The target is a bacterial HTH HARE-type domain-containing protein, and the sequence used here may represent just one domain of it. The site lies toward the C-terminal end of this sequence, where short strands and their flanking loops form a surface together with a loop from earlier in the chain.

Target sequence: MTLHEAIVQVLQEARRPMTTREIADAVNQRKLYHRKDGKPVPAKQIGARVNNHPELFIKDNSKIGLVHWQDTHV

The starting binder is an antibody Fv: VH: EVQLVESGGGLIQPGGSLRLSCAASGFTFSDFYMSWVRQAPGKGLEWVSVISYFGGTRYADSVKGRFTISRDNSKNTLYLQMSSLRAEDTAVYYCARGRLAALDYWGQGTMVTVSS VL: DIQMTQSPFTLSASVGDRVTITCRASQSIKNYLNWYQQKPGKAPKLLIYAANKLQSGVPSRFSGSESGTDFTLTISSLQPEDFATYYCQQSYNLTYTFGQGTKVEIK

The predicted pose of the binder on its target:
């Protein structure tokens, strides 16, 4: 799956806003995304991907949540 | 029942500042996204800003850098701090509750007039 | 930006008529399309959310449908209290773009 899809899945399952570090840890632990260089996804890359998908994510300070979070709790 | 009551509107000169408030009751305010929507006299609806239940915000391009949405969950109150006001900001400002990606309850609005 | 093109701008109808208002999105918005009713001097009222779901307390004569990026609000038998302005609104992202409105007037 793509990195933004992996982030969505992590946030859907957590049912709460998360930091870039928490998201990176979850993506790496669950192996939801594989970098070409084989290294773990850093929190900075989570932040950059979130910034590029404003249709999916909204931020407050260090916390990231889903734009349509109530739809994902169905 | 759900009630949303806006206040703080009035007449202000261009370049001025004004703070709108929206007092909420009849629901758990801290669980909901909240929005401001405005309507210039005789015109259609224009979304202004939204704040998530956890504090994330978005703004229409027409107000970015001039308006700040905020909320105080302990007072069940939504705010809109407006600065650098222009004539085109003249409108009725509505507070609205966001649920299931819709604005399901609206206040009756407060009028802001920006004129010399 | 997602633009919402609403038609017609004005519609003249009689009590009992079937009324159809259309709204087209400039891109896919899935089912994130809402319909609102506004009477003069009053706040808007939510009628339909998620393209076709009726808000609580709204009469069953109101219905919504979608086909691709085209969305329709239908009033099956217009009542005197239905003379108002109607707005569509996308909520696919948090920008909440509205259509320009359709005023339904007495013929």
């Amino acid at each position: 799956m793509t990195l933004h899809e992996a982030i969505v899945q992590v946030l859907q399952e957590a049912r709460r806003p998360m930091t870039t570090r928490e998201i990176a840890d979850a993506v790496n632990q669950r192996k939801l995304y594989h970098r070409k260089d084989g290294k773990p996804v850093p929190a900075k890359q989570i932040g950059a991907r979130v910034n590029n998908h404003p249709e999916l994510f909204i931020k407050d300070n260090s916390k990231i949540g889903l734009v349509h979070w109530q739809d994902t709790h169905v | 029942e759900v009630q949303l009551v806006e206040s703080g509107g009035g007449l202000i000169q261009p370049g001025g500042s004004l703070r709108l408030s929206c007092a909420a009751s009849g629901f758990t305010f801290s669980d909901f996204y909240m929005s401001w929507v405005r309507q210039a006299p005789g015109k259609g609806l224009e979304w202004v800003s939204v704040i998530s239940y956890f504090g994330g915000t978005r703004y229409a391009d027409s107000v970015k850098g001039r308006f700040t949405i905020s909320r105080d969950n302990s007072k069940n109150t939504l705010y809109l701090q407006m600065s650098s006001l222009r004539a085109e900001d003249t409108a009725v400002y509505y507070c609205a509750r966001g649920r299931l990606a819709a604005l399901d309850y609206w206040g009756q609005g407060t009028m802001v007039t920006v004129s010399s | 930006d997602i633009q919402m093109t609403q038609s017609p701008f004005t519609l003249s109808a009689s009590v009992g008529d079937r009324v159809t208002i259309t709204c087209r999105a400039s891109q896919s918005i899935k089912n994130y399309l809402n319909w609102y009713q506004q009477k003069p001097g009053k706040a808007p009222k939510l009628l339909i959310y998620a393209a076709n779901k009726l808000q609580s307390g709204v009469p069953s004569r109101f219905s919504g449908s979608e086909s691709g990026t085209d969305f329709t609000l239908t009033i099956s038998s217009l009542q005197p209290e239905d003379f108002a302005t109607y707005y569509c609104q996308q909520s696919y992202n948090l920008t909440y773009t509205f259509g320009q409105g359709t005023k339904v007037e007495i013929k």

All structures and binding effects described here are computed, not measured. Numbering is sequential along each chain; binder residues are marked VH or VL, and unmarked residues belong to the target. Each variant is compared with its parent, the best design at that point.

At the outset, CDR-H2 lies against the strands and Pro17, VH Tyr33 hydrogen-bonds to the backbone of Leu66, and VL meets Glu55, Ile58, Val67, His68 and Asp71.

## Variant 1: VL Y32Q

VL Tyr32, in CDR-L1, rests against His68 and hydrogen-bonds to Asp71. The predicted result of Y32Q is much poorer binding. The variant cannot be placed reliably on the target, but glutamine plausibly lacks the flat surface that a ring offers His68.

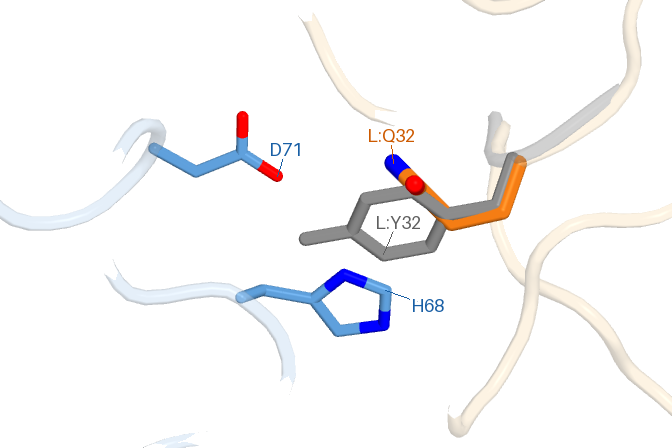
VL Y32Q is overlaid on the parent's pose near His68 and Asp71, with the old side chain gray, the new one orange and target residues blue. Each close-up shows one of several predicted models, with close polar atoms joined by dashes; the text goes by what most predictions agree on, which may be fewer bonds.

## Variant 2: VH R58Y

VH Arg58, in CDR-H2, hydrogen-bonds to the backbone of Pro54 and Phe57 and lies against Pro54 and Ile58. It would seem that R58Y leaves predicted affinity far lower. No dependable pose emerges; presumably tyrosine cannot replace a guanidinium group that donates hydrogen bonds to several carbonyls at once.

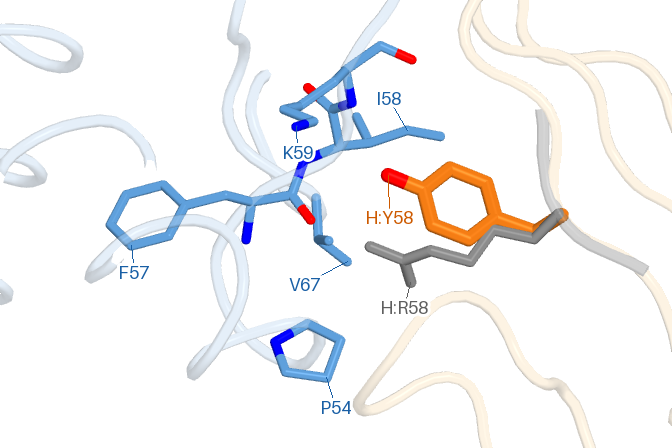
VH R58Y is overlaid on the parent's pose beside Pro54, Phe57 and Ile58.

## Variant 3: VH F54Y/R99E and VL Y92F

VH Phe54, in CDR-H2, sits among Pro17, Ile58, Asp60, Lys63 and Gly65, while VH Arg99, in CDR-H3, grazes Gln70. VL Tyr92, in CDR-L3, contacts Glu55 and bonds to His68 through its own backbone. Taken together, the substitutions are predicted to disfavor binding strongly. The pose is uncertain, and this variant cannot apportion the loss among them.

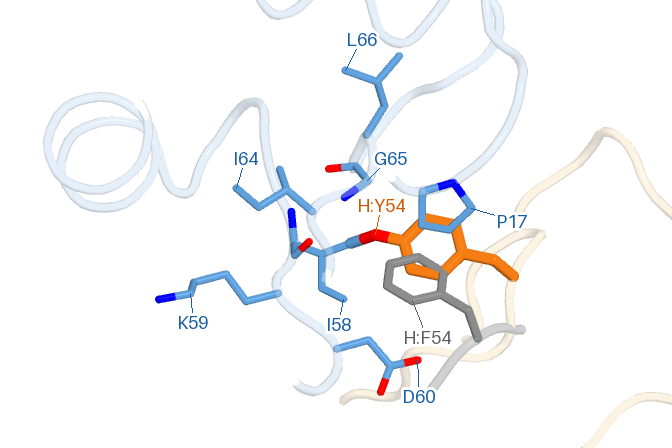
VH F54Y is shown among Pro17, Ile58, Asp60 and Gly65.

## Variant 4: VH D31N/Y53Q/G56Y

VH Asp31, in CDR-H1, lightly touches Trp69 and Gln70. In CDR-H2, VH Tyr53 leans on Pro17 and Trp69, and VH Gly56 skirts Ile58, Lys59 and Asp60. The combination appears to impair computed binding. Without a trustworthy pose, both the lost ring at VH 53 and crowding at VH 56 remain possible causes.

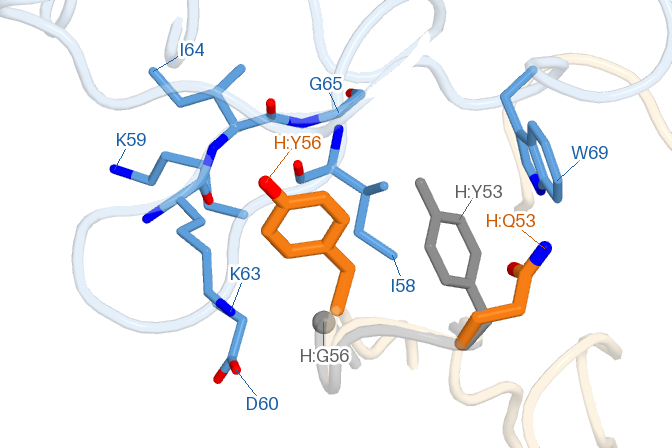
VH Y53Q/G56Y is overlaid on the parent's pose near Ile58, Lys59, Asp60 and Trp69.

## Variant 5: VH Y53V

Here only VH Tyr53, the ring against Pro17 and Trp69, is replaced. With Y53V in place, predicted binding falls. The geometry is unresolved, but valine is probably too short to reach both target rings, suggesting that hydrophobicity alone is insufficient.

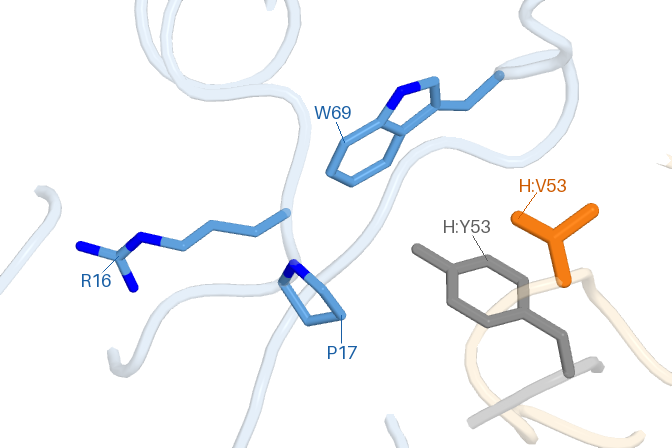
VH Y53V is shown with Arg16, Pro17 and Trp69.

## Variant 6: VH F54Y

This substitution adds a hydroxyl to the VH Phe54 ring that lies between Pro17 and the strands. The computed verdict on F54Y is far poorer binding. No reliable pose is found, though a snug site may leave the hydroxyl without room or a bonding partner. F54Y could thus account for variant 3, without clearing the other substitutions there.

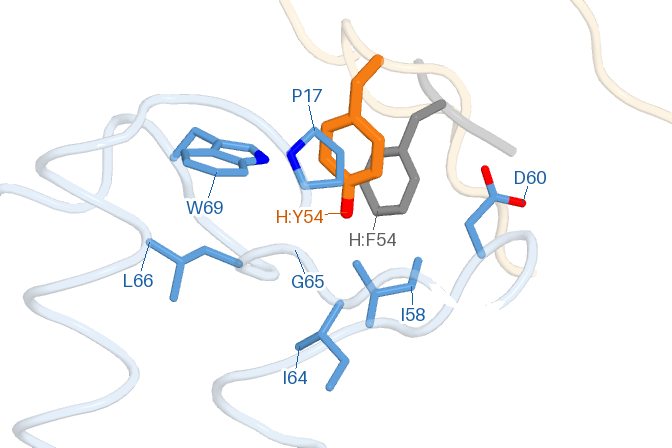
VH F54Y is shown with Pro17, Ile58, Gly65 and Leu66.

## Variant 7: VH L100R

VH Leu100, in CDR-H3, makes only glancing contact with Gln70 and Asp71. It would seem that L100R leaves predicted affinity about where it was. VH Arg100 and VH Ala101 form main-chain hydrogen bonds with the Gln70 backbone, while VH Tyr33 gains contact with Gln70 and VH Phe54 with Trp69. These additions bring no evident net benefit, and the parent is retained.

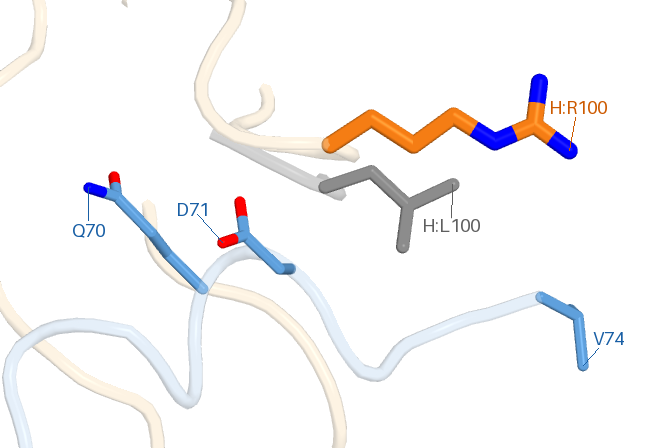
VH L100R is shown near Gln70, Asp71 and Val74.

## Variant 8: VH S52I and VL Y32W/S91G

VH Ser52, in CDR-H2, brushes Ile58, and VL Ser91, in CDR-L3, brushes His68, against which VL Tyr32 rests. As a set, the substitutions appear to disfavor modelled binding heavily. No convincing pose is obtained. Tryptophan may be too bulky beside His68, although its effect is not isolated.

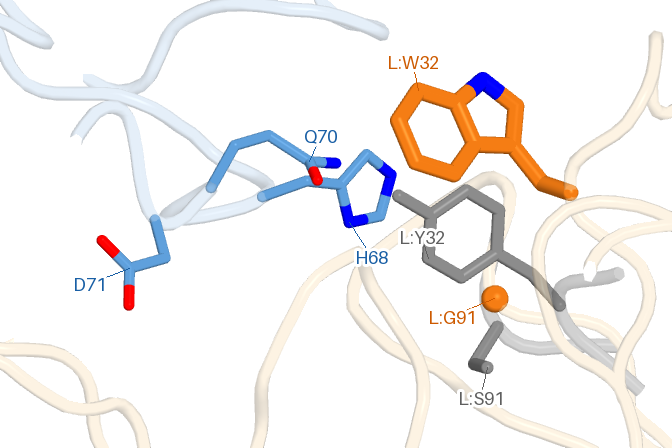
VL Y32W/S91G is shown with His68, Gln70 and Asp71.

## Variant 9: VH G55L and VL Y32H/Y92R

VH Gly55, in CDR-H2, just reaches Asp60, while the two VL tyrosines together engage Glu55, His68 and Asp71. This combination appears to impair predicted binding severely. The pose is again uncertain; losing VL Tyr32 is a reasonable suspect, given variant 1.

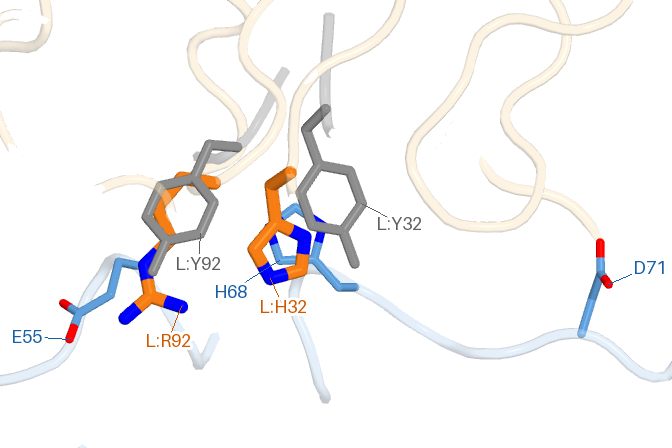
VL Y32H/Y92R is shown with Glu55, His68 and Asp71.

## Variant 10: VL Y92N

VL Tyr92 lies against Glu55 and makes a backbone hydrogen bond to His68. With Y92N in place, computed binding stays roughly level, and the parent is kept. Asparagine preserves the backbone bond but gives up the Glu55 contact, which suggests that the ring contributes little.

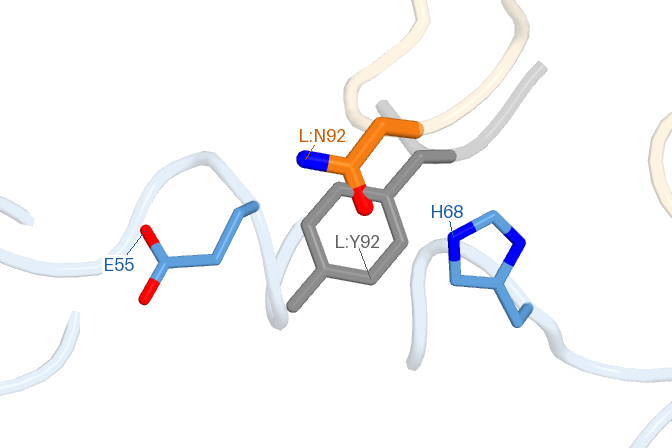
VL Y92N is shown beside Glu55 and His68.

## Variant 11: VH L100K

Lysine replaces VH Leu100 at the fringe of Gln70 and Asp71. The predicted result of L100K is improved binding, and this variant becomes the parent. The lysine holds no persistent target contact, so contacts do not explain the gain. Since arginine was neutral here, positive charge alone is an unlikely reason.

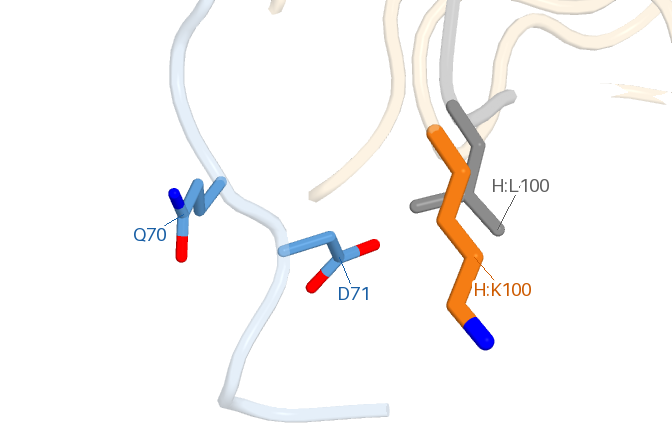
VH L100K is shown near Gln70 and Asp71.

## Variant 12: VH F32Y

VH Phe32, in CDR-H1, has no lasting contact with the target. F32Y would seem to leave modelled affinity essentially unchanged, and it is not adopted. The tyrosine settles against Gln70, a contact apparently too peripheral to matter.

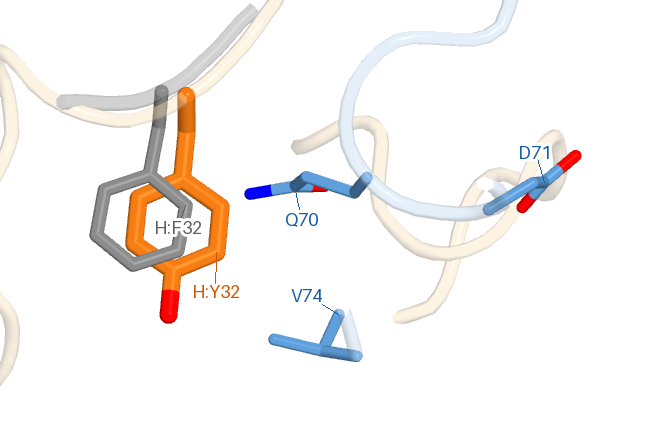
VH F32Y is shown with Gln70, Asp71 and Val74.

## Variant 13: VH F32N

The same unengaged VH Phe32 becomes a small, polar asparagine. Taken on its own, F32N appears neutral for predicted binding, and the parent stands. Asparagine only grazes Gln70, and the position seems not to require a ring.

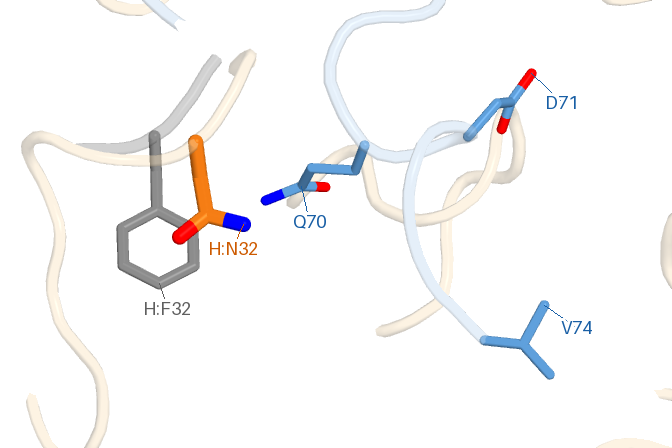
VH F32N is shown with Gln70, Asp71 and Val74.

## Variant 14: VH F32Y/G98I/A101S

Neither VH Phe32 nor the CDR-H3 residues VH Gly98 and VH Ala101 contact the target consistently. The combination appears to improve computed binding and becomes the parent. Of the new residues, only VH Ser101 engages the target, hydrogen-bonding to His68, whose imidazole suits a hydroxyl partner. F32Y alone was neutral, which points toward CDR-H3, but the new bond cannot be separated from a possible effect of VH Ile98 on loop shape.

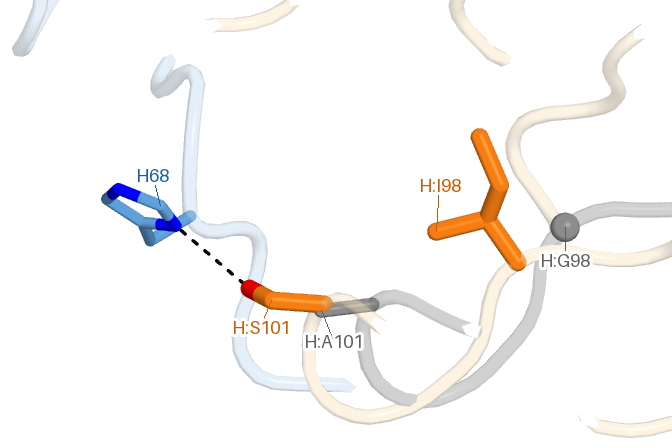
VH G98I/A101S is shown with His68.

## Variant 15: VH Y32I/K100S and VL T95H

VH Tyr32, VH Lys100 and the CDR-L3 residue VL Thr95 all lack stable target contacts. With these substitutions in place, predicted binding rises, and all three are carried forward. VH Ser100 only brushes Gln70, and the other two remain unengaged. Elsewhere, VH Arg99 gains a salt bridge to Asp71 and VH Thr28 meets His73, although VH Asp31 approaches the like-charged Asp71. The benefit may therefore be indirect, and no single substitution can be credited.

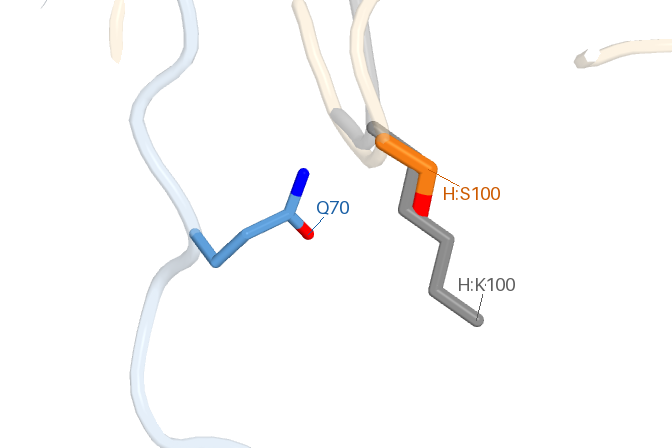
VH K100S is shown beside Gln70.

## Variant 16: VH Y53R

Arginine replaces the VH Tyr53 ring that rests on Pro17 and Trp69. The computed verdict on Y53R is much poorer binding. Arginine keeps the Trp69 contact and bonds to the Arg15 backbone, but abandons Pro17. Although VH Tyr33, VH Ser52 and VL Ser91 gain contacts, VH Thr28 loses His73 and VH Asp31 loses its backbone bond to Trp69. As with valine, the likely shortcoming is a poorer fit to the two target rings.

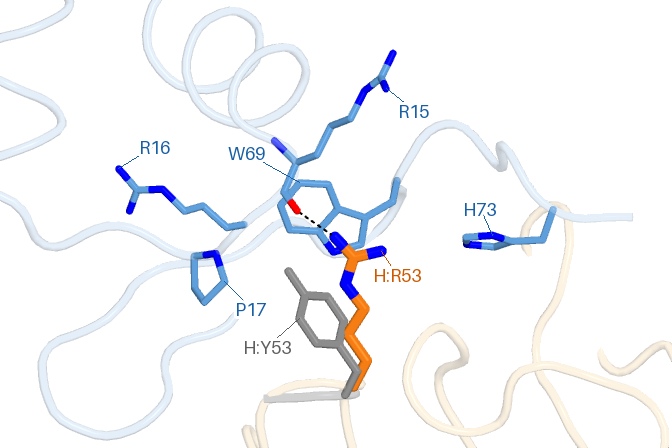
VH Y53R is shown with Arg15, Pro17, Trp69 and His73.

## Variant 17: VH D31I/Y33W and VL Y92F

In the parent, VH Asp31 hydrogen-bonds to Trp69 and His73 and lies near Asp71. Its CDR-H1 neighbor VH Tyr33 bonds to the Leu66 backbone and touches Trp69, while VL Tyr92 engages Glu55 and His68. It would seem that the substitutions leave predicted affinity far lower.

VH Trp33 spreads over Ile58, Val67, Trp69 and Gln70 but lacks the Leu66 bond, VH Ile31 scarcely reaches His73, and VL Phe92 disengages. New hydrogen bonds form to Gln70 and Asp71, yet the VH Arg99 salt bridge is among the contacts lost. The larger ring may displace the interface, though its role is not isolated.

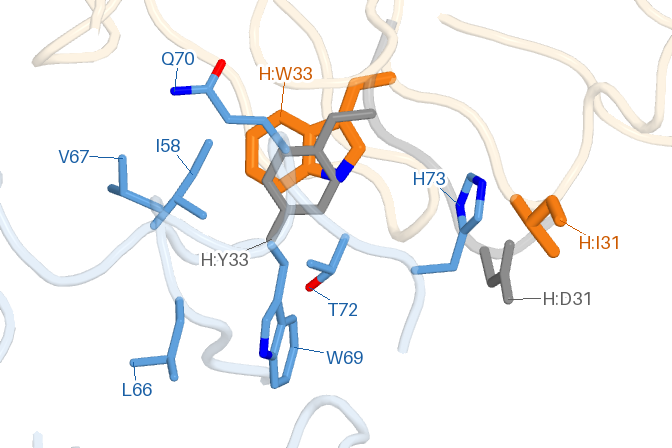
VH D31I/Y33W is shown with Ile58, Leu66, Trp69 and His73.

## The resulting design and the target's preferences

The best design is variant 15, which carries VH F32I/G98I/L100S/A101S and VL T95H. It is predicted to bind far better than the starting Fv, and its interface is modelled with confidence.

Final sequence: VH: EVQLVESGGGLIQPGGSLRLSCAASGFTFSDIYMSWVRQAPGKGLEWVSVISYFGGTRYADSVKGRFTISRDNSKNTLYLQMSSLRAEDTAVYYCARIRSSALDYWGQGTMVTVSS VL: DIQMTQSPFTLSASVGDRVTITCRASQSIKNYLNWYQQKPGKAPKLLIYAANKLQSGVPSRFSGSESGTDFTLTISSLQPEDFATYYCQQSYNLHYTFGQGTKVEIK

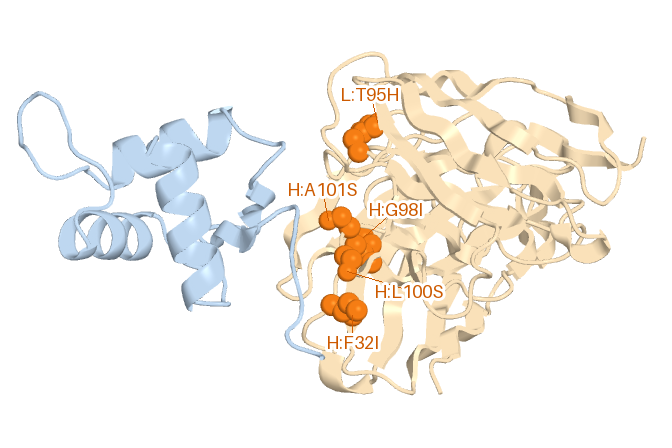
The whole complex is shown with the target pale blue, the binder pale orange and side chains that differ from the start as orange spheres.

The predictions favor preserving the core: phenylalanine at VH 54 against Pro17 and the strands, tyrosine at VH 53 across Pro17 and Trp69, arginine at VH 58 for the target backbone, and tyrosine at VL 32 against His68. VH Tyr33 also seems worth keeping, though it was changed only in combination. VL 92 bonds through its backbone and tolerates asparagine.

Predicted gains come from residues that initially have little or no target contact, especially in CDR-H3. The favored design has serine at VH 101 for His68 and arginine at VH 99 paired with Asp71, although neither interaction was tested alone. The predictions argue against adding a hydroxyl at VH 54, trading the core rings for short or flexible side chains, or treating extra contacts as sufficient evidence of tighter binding.